Designing a nanobody against Neurospora crassa Tim9

A phenylalanine sits directly after a pair of aspartates in a loop of Tim9, a subunit of the mitochondrial inner membrane import translocase of Neurospora crassa. This loop and its flanking helices place hydrophobic surface beside negative charge, and they form the site considered here for a 119-residue nanobody.

The target sequence is: MDGLTAAESRELDQRLQKRQVKEFMSVFGNLVDNCFTACVDDFTSKALSGRESGCISRCVLKSMSTQTRLGERFGELNAAMTAEMQRR

The starting binder is: QGQLVESGGGLVQPGGSLRLSCADAGSILRNPPLAWYRQAPGKERELVARIKGDSDTKYADFVKGRFTISRDNAKSTLYLQMNSLKPEDTAMYYCARFGLEDGRKYGYWGQGTRVTVSA

Structure prediction before any mutation:
Amino acid sequence: MDGLTAAESRELDQRLQKRQVKEFMSVFGNLVDNCFTACVDDFTSKALSGRESGCISRCVLKSMSTQTRLGERFGELNAAMTAEMQRR
Amino acid sequence: QGQLVESGGGLVQPGGSLRLSCADAGSILRNPPLAWYRQAPGKERELVARIKGDSDTKYADFVKGRFTISRDNAKSTLYLQMNSLKPEDTAMYYCARFGLEDGRKYGYWGQGTRVTVSA
Repeated sequence: MDGLTAAESRELDQRLQKRQVKEFMSVFGNLVDNCFTACVDDFTSKALSGRESGCISRCVLKSMSTQTRLGERFGELNAAMTAEMQRR
Repeated sequence: QGQLVESGGGLVQPGGSLRLSCADAGSILRNPPLAWYRQAPGKERELVARIKGDSDTKYADFVKGRFTISRDNAKSTLYLQMNSLKPEDTAMYYCARFGLEDGRKYGYWGQGTRVTVSA
């Protein structure tokens, strides 16, 4: 006997989804902070220069491409584990 | 509350040393850019030193190797070691933590600590 009830399955799905959203928000926040740190050296002006803004945008897009690949890999492993559980 | 708090200022003779501290300067997980600024009476606030990450430091030209900025992320504390102090170093010293908020640079500043260098 390896199956979950319908209620248990829904609860597990909700917990996994909430965890995934929390993880993404944390990773994204760190990514933006890292790009700000990498691209900005002038702390006397409140406005971002065009160069600074472009640098941050390029940094974020590049880093998101890396994070998307890792997210895809995690999803692949999670799906494989789910399929294995269902065969048992 | 949530405010940066500087300490370590005081009166010192020329050639002397002081170590400034700034509590609550950042977190282990985010490691924001941190800096020391100073302001002498009647003058504009000017950068003394800033640190990005653990060791990416930059100093104003007038420092000339006399000051060292550092951070201890475990204690959320920023430091400025000041050696070979000169009378022109007399100023109110401020720590700052910087970030991006609503598409703009945002700085969190303390109230400052006074450094007086006089014979």

All structures and binding effects described here, however plausible, are predictions and not measurements. Residues are numbered sequentially along each chain, not by an antibody scheme. Each variant is built on the best design so far, called the template, and is compared with it.

The first variant changes phenylalanine 98 to alanine and glycine 99 to valine in CDR3, the binder's third antigen-binding loop. By the model's reckoning, it is a weaker binder than the template. It removes an aromatic ring and restricts a flexible backbone position, but neither design is placed reliably on the target, so contacts cannot explain the loss.

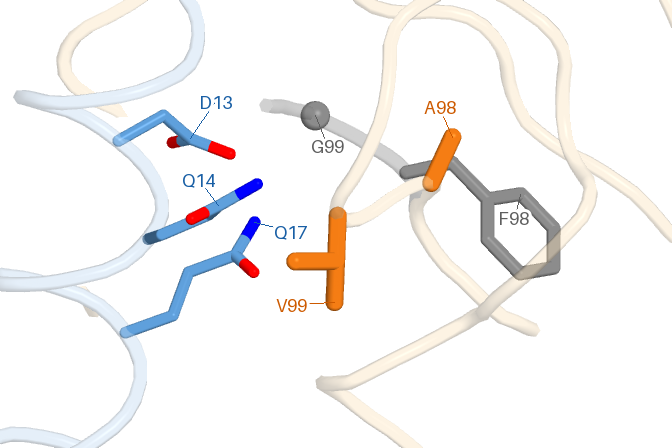
Phenylalanine 98 to alanine and glycine 99 to valine near target Asp13, Gln14 and Gln17, with the old binder overlaid on the new pose, old side chains gray, new ones orange and target residues blue. Throughout, dashed lines are the polar contacts of just the one model drawn; only those that persist from model to model count as bonds in the text.

After mutation of lysine 52 to histidine in CDR2 and arginine 104 to glutamine in CDR3, predicted binding is worse than that of the template. Both mutations remove positive charge, which might matter at an acidic site, although the complex is too uncertain to show this.

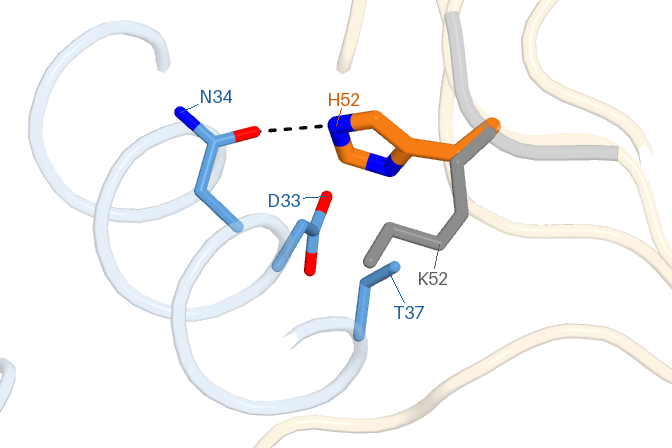
Lysine 52 to histidine, overlaid in the new pose, with target Asp33, Asn34 and Thr37.

For proline 33 to histidine in CDR1 with glycine 99 to leucine, the likely result is worse binding. Again no dependable binding mode emerges to suggest a reason, and the starting design remains the template.

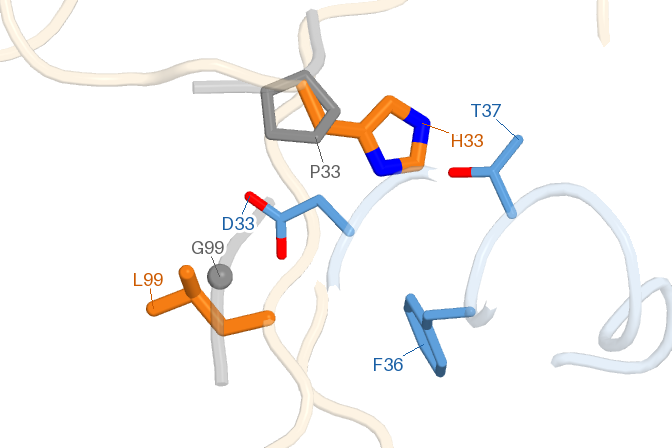
Proline 33 to histidine and glycine 99 to leucine, overlaid in the new pose, with target Asp33, Phe36 and Thr37.

Should leucine 29 to phenylalanine in CDR1 and glycine 99 to glutamine be adopted, the target is expected to be held more tightly. The binder now takes up a credible position. Yet its Phe29 makes no lasting contact and its Gln99 only grazes target Phe36, so the benefit may be indirect, perhaps through loop shape. Both mutations enter the template.

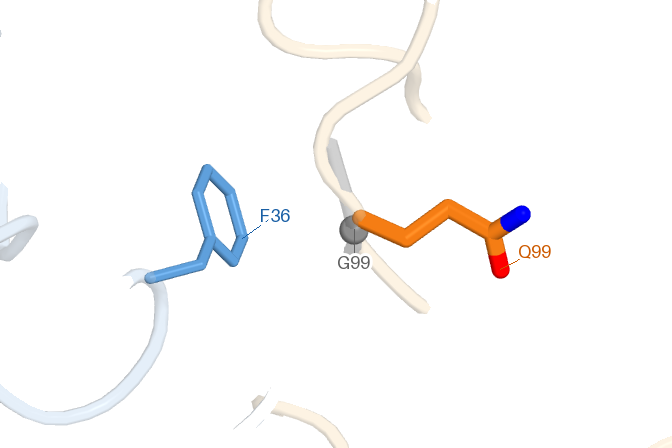
Glycine 99 to glutamine, with target Phe36.

The model suggests that arginine 50 to glutamate in CDR2, with lysine 105 to arginine in CDR3, hinders recognition of the target. In the template, Arg50 forms a salt bridge with target Asp41, while Lys105 lies against target Phe36, Val40, Lys46 and Leu48 and pairs its charge with Asp42 and Glu52. The new Glu50 cannot bridge to target Asp41, and Arg105 keeps the bridge to Glu52 but loses the one to Asp42. Poorer charge pairing is a reasonable explanation, though either mutation could be responsible.

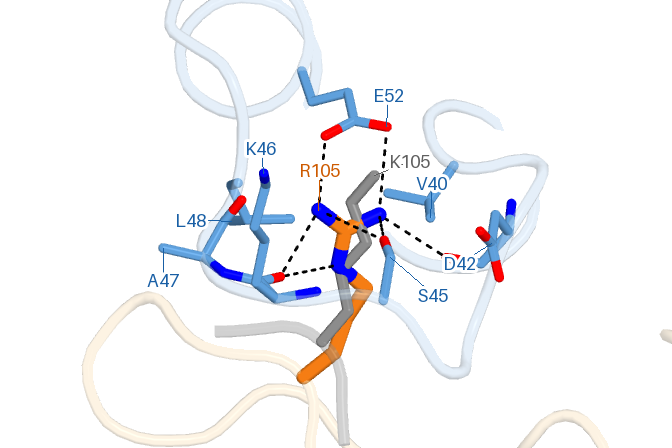
Lysine 105 to arginine, with target residues including Val40, Asp42, Leu48 and Glu52.

A variant carrying lysine 52 to histidine and lysine 105 to leucine is computed to be a weaker binder than the template. Binder Lys52 normally forms a salt bridge with target Asp41 and hydrogen bonds to the backbone of Thr37 and Val40. Histidine is shorter and mostly neutral, and leucine offers hydrocarbon without a charged tip. With both lysines gone, the binder has no well-defined placement.

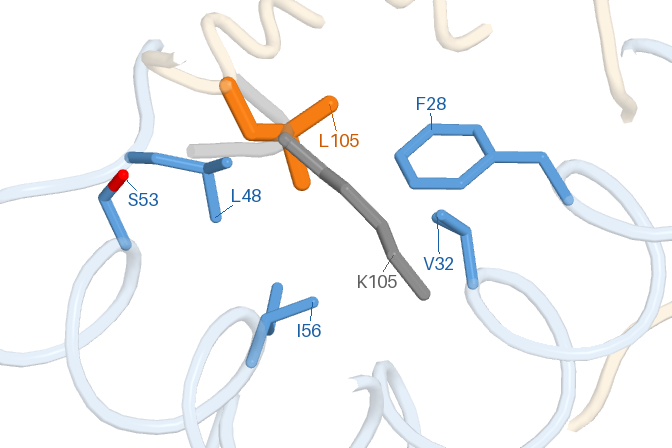
Lysine 105 to leucine, overlaid in the new pose, with target Phe28, Val32, Leu48, Ser53 and Ile56.

After arginine 50 to tyrosine and glycine 103 to phenylalanine, modelled binding is on par with that of the template. Binder Tyr50 gives up the salt bridge to target Asp41, but hydrogen bonds to its backbone and rests against both Asp41 and Phe43, which may compensate. Binder position 103 only brushes target Leu48 with either residue. The template is unchanged.

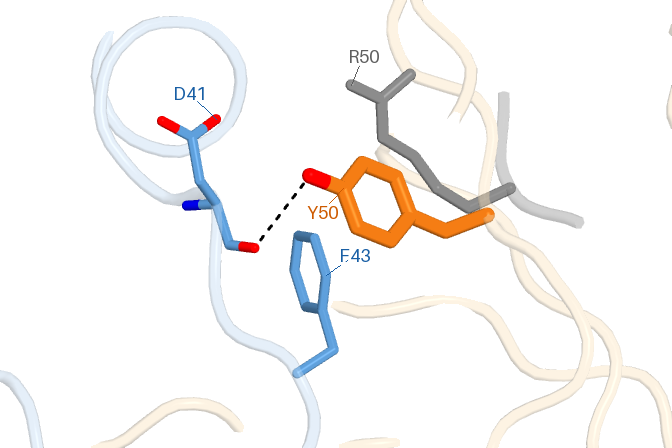
Arginine 50 to tyrosine, with target Asp41 and Phe43.

For isoleucine 28 to threonine with glutamate 101 to lysine, the forecast is better binding. Neither position contacts the target consistently, before or after. Elsewhere, binder Arg50 gains packing against target Phe43, and binder Gln99 gains a hydrogen bond to target Asp33. A more positive CDR3 may suit the acidic site, but that effect cannot be separated from the threonine's. Both mutations are carried forward.

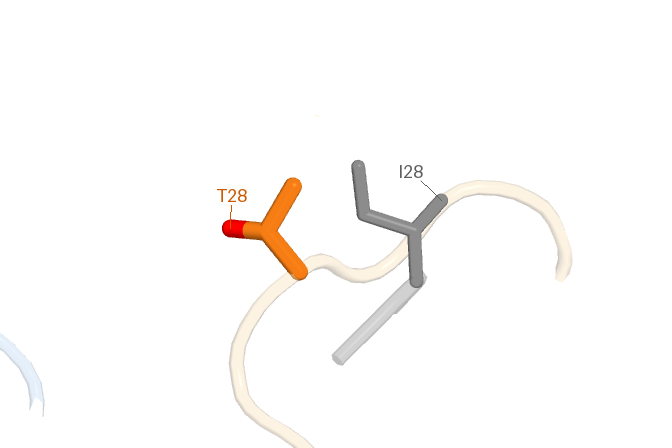
Isoleucine 28 to threonine, with no target residue near enough to draw.

With proline 33 to tryptophan and arginine 50 to methionine, the target is predicted to be held far more weakly. The template's Pro33 fits against target Phe36, Thr37 and Phe43, where tryptophan may be too bulky. Methionine, meanwhile, cannot pair with the charge of target Asp41. The variant no longer docks convincingly.

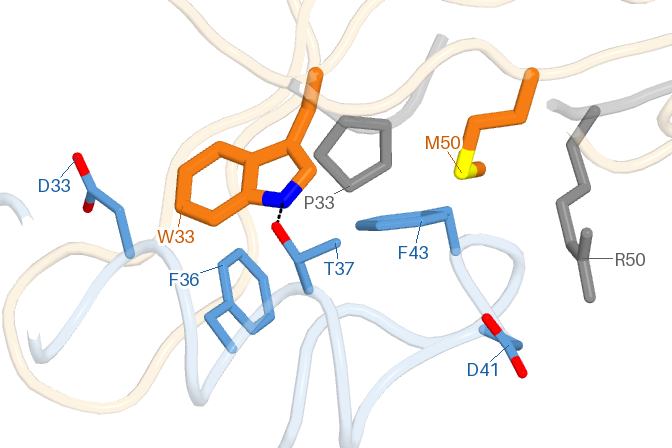
Proline 33 to tryptophan and arginine 50 to methionine, with target Asp33, Phe36, Thr37, Asp41 and Phe43.

The model suggests that arginine 30 to glycine with phenylalanine 98 to histidine greatly hinders recognition. Binder Arg30 scarcely reaches target Asn34, whereas binder Phe98 forms an aromatic cluster with target Phe36 and Phe43. A smaller, more polar ring probably suits this cluster poorly, although glycine may also loosen CDR1. No reliable arrangement of the complex remains.

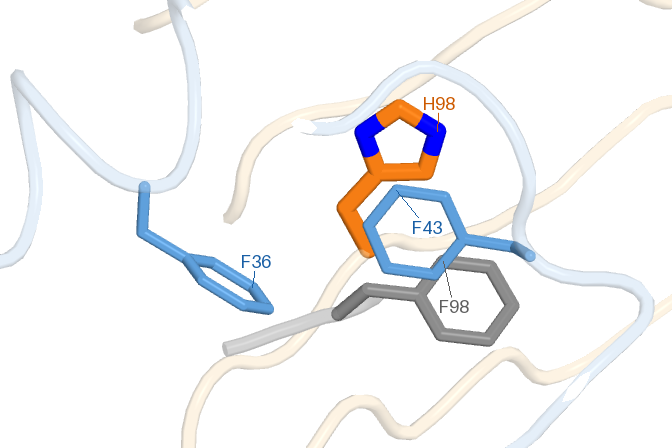
Phenylalanine 98 to histidine, with target Phe36 and Phe43.

By the model's reckoning, proline 33 to valine with arginine 50 to leucine gives a weaker binder. Val33 still meets target Thr37 and Phe43 but not Phe36, and Leu50 trades the salt bridge to target Asp41 for a glancing contact. Binder Phe98 also leaves target Phe36, and binder Lys105 loses its salt bridge to target Asp42. New hydrogen bonds from binder Arg30 and Asn31 apparently do not make up the difference.

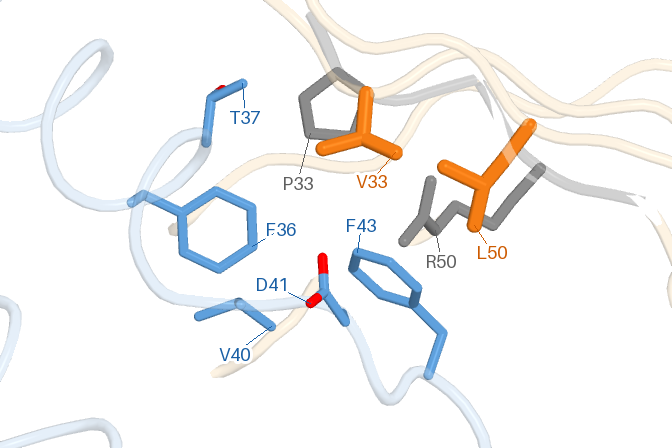
Proline 33 to valine and arginine 50 to leucine, with target Phe36, Thr37, Val40, Asp41 and Phe43.

After asparagine 31 to histidine and lysine 105 to glutamate, predicted binding is far worse than that of the template. Binder Asn31 has only a marginal contact with target Thr37 to lose. The charge reversal is the likelier cause, since it puts an acid where the lysine paired with target Asp42 and Glu52. The binder's position becomes uncertain.

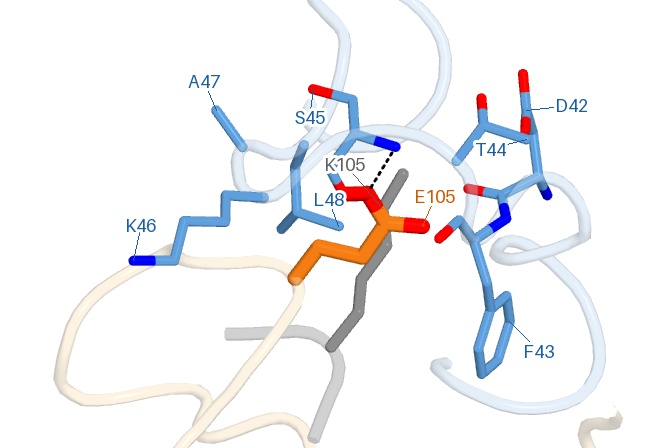
Lysine 105 to glutamate, with the target loop from Asp42 to Leu48.

For asparagine 31 to tyrosine with aspartate 54 to proline, the likely result is no change in binding. Binder Tyr31 skims target Thr37 as the asparagine does, and position 54 makes no regular contact. Binder Lys58 gains a salt bridge to target Asp41 while binder Gln99 loses its hydrogen bond to target Asp33, among other shifts that may cancel. Neither mutation is kept.

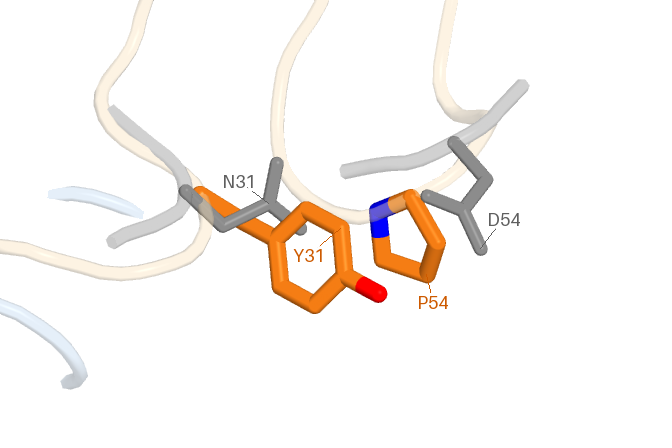
Asparagine 31 to tyrosine and aspartate 54 to proline, with no target residue near enough to draw.

Should arginine 50 to asparagine and phenylalanine 98 to leucine be adopted, the target is expected to be held far more weakly. Both original side chains lie against target Phe43, and without them the binder finds no clear position. Asparagine lacks arginine's reach and charge, and leucine, though hydrophobic, lacks a flat ring. Either deficit could contribute.

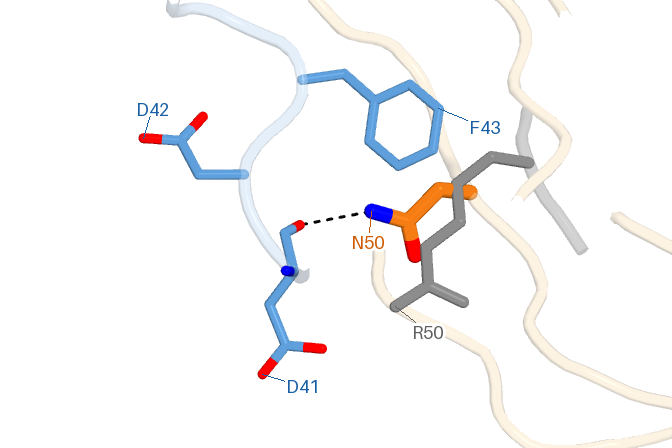
Arginine 50 to asparagine, with target Asp41, Asp42 and Phe43.

The model indicates that leucine 100 to valine with lysine 105 to serine severely impairs recognition. In the template, both residues cover target Phe36 and Leu48. With shorter side chains the binder shifts: its Val100 moves onto target Asp33, Phe36, Thr37 and Phe43, and its Ser105 engages only Phe43. Losing their contacts with target Leu48 and the salt bridges to Asp42 and Glu52 plausibly explains the drop.

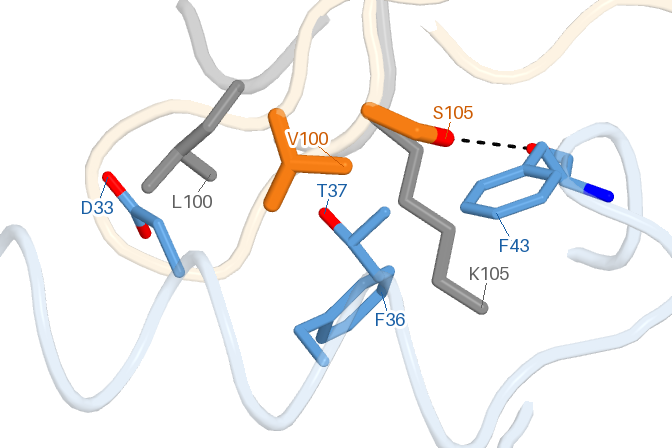
Leucine 100 to valine and lysine 105 to serine, overlaid in the new pose, with target Asp33, Phe36, Thr37 and Phe43.

The variant with phenylalanine 29 to tyrosine and glutamine 99 to methionine is computed to be a slightly weaker binder. In the current template Phe29 rests on target Asp33, and tyrosine adds hydrogen bonds to that residue's backbone and to target Thr37. However, Met99 forfeits the glutamine's hydrogen bond to target Asp33, and binder Leu100 loses its packing against target Leu48. New hydrogen bonds need not yield a net gain.

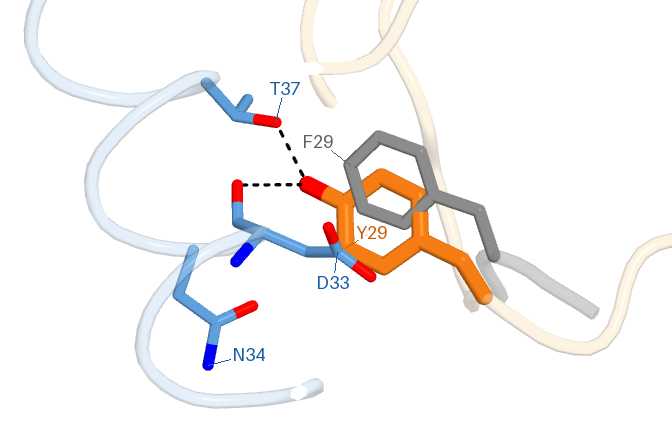
Phenylalanine 29 to tyrosine, with target Asp33, Asn34 and Thr37.

After phenylalanine 29 to isoleucine and tyrosine 106 to lysine, modelled binding is slightly better than that of the template. Ile29 preserves the contact with target Asp33, and Lys106, like the tyrosine, has no consistent partner. Binder Leu100 now reaches target Ile56, and binder Lys105 adds a hydrogen bond to target Ser45. Better seating of CDR3 or the added positive charge may account for the small gain. Both mutations join the template.

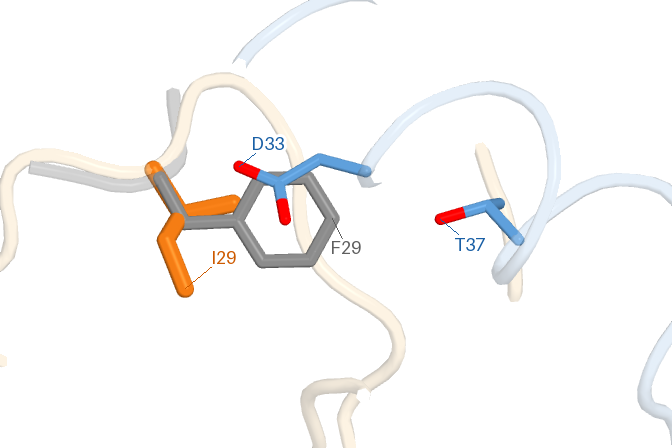
Phenylalanine 29 to isoleucine, with target Asp33 and Thr37.

For asparagine 31 to lysine with proline 33 to serine, the forecast is worse binding. The backbone of binder Lys31 gains a hydrogen bond to target Thr37, but Ser33 retains only Phe43 among the proline's target partners, and binder Tyr37 loses its hydrogen bond to target Thr44. A small polar side chain probably covers this surface less well than the proline ring. The template stands.

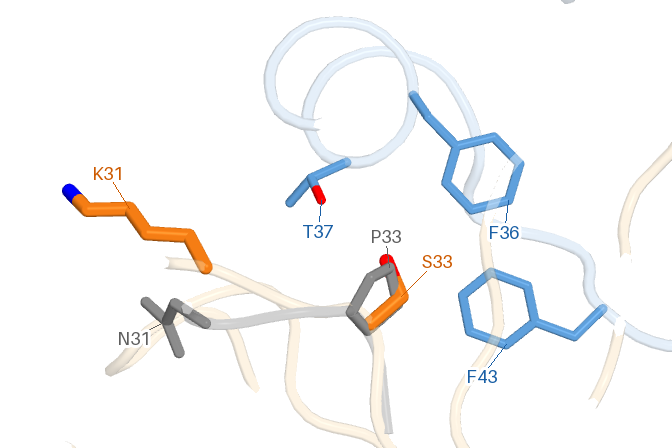
Asparagine 31 to lysine and proline 33 to serine, with target Phe36, Thr37 and Phe43.

The best design therefore carries isoleucine 28 to threonine, leucine 29 to isoleucine, glycine 99 to glutamine, glutamate 101 to lysine and tyrosine 106 to lysine. It is predicted to bind far better than the starting design, with moderate confidence in the interface.

Its sequence is: QGQLVESGGGLVQPGGSLRLSCADAGSTIRNPPLAWYRQAPGKERELVARIKGDSDTKYADFVKGRFTISRDNAKSTLYLQMNSLKPEDTAMYYCARFQLKDGRKKGYWGQGTRVTVSA

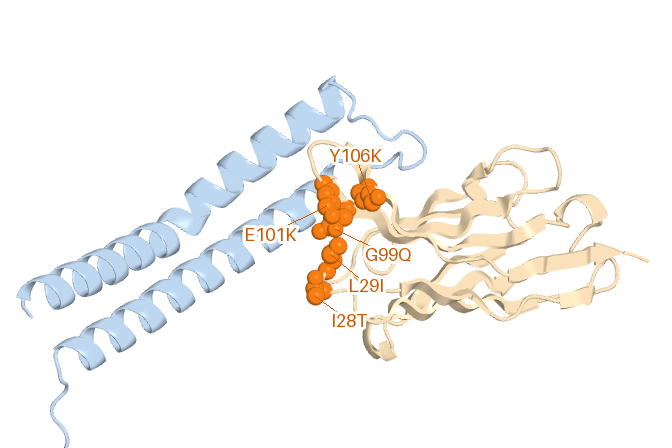
The final complex, with the target pale blue, the binder pale orange and side chains that differ from the start as orange spheres.

The predictions favor a binder that covers the target's hydrophobic patch and answers the surrounding acids with positive charge. A compact proline at binder position 33 and a phenylalanine at 98 meet target Phe36 and Phe43, while a leucine at 100 extends the packing to target Leu48 and Ile56. Binder Arg50 and Lys52 pair with target Asp41, although tyrosine appears tolerable at 50. At 105 the preference is for lysine, whose chain lies on the patch and whose tip reaches target Asp42 and Glu52.

Because the mutations come in pairs, each single-position preference is an inference. Even so, the predicted gains all come from changes around this core, including lysines at binder positions 101 and 106. The predictions argue against replacing binder Pro33, Lys52, Phe98 or Lys105, and against facing the target's acidic loop with glutamate at 50 or 105.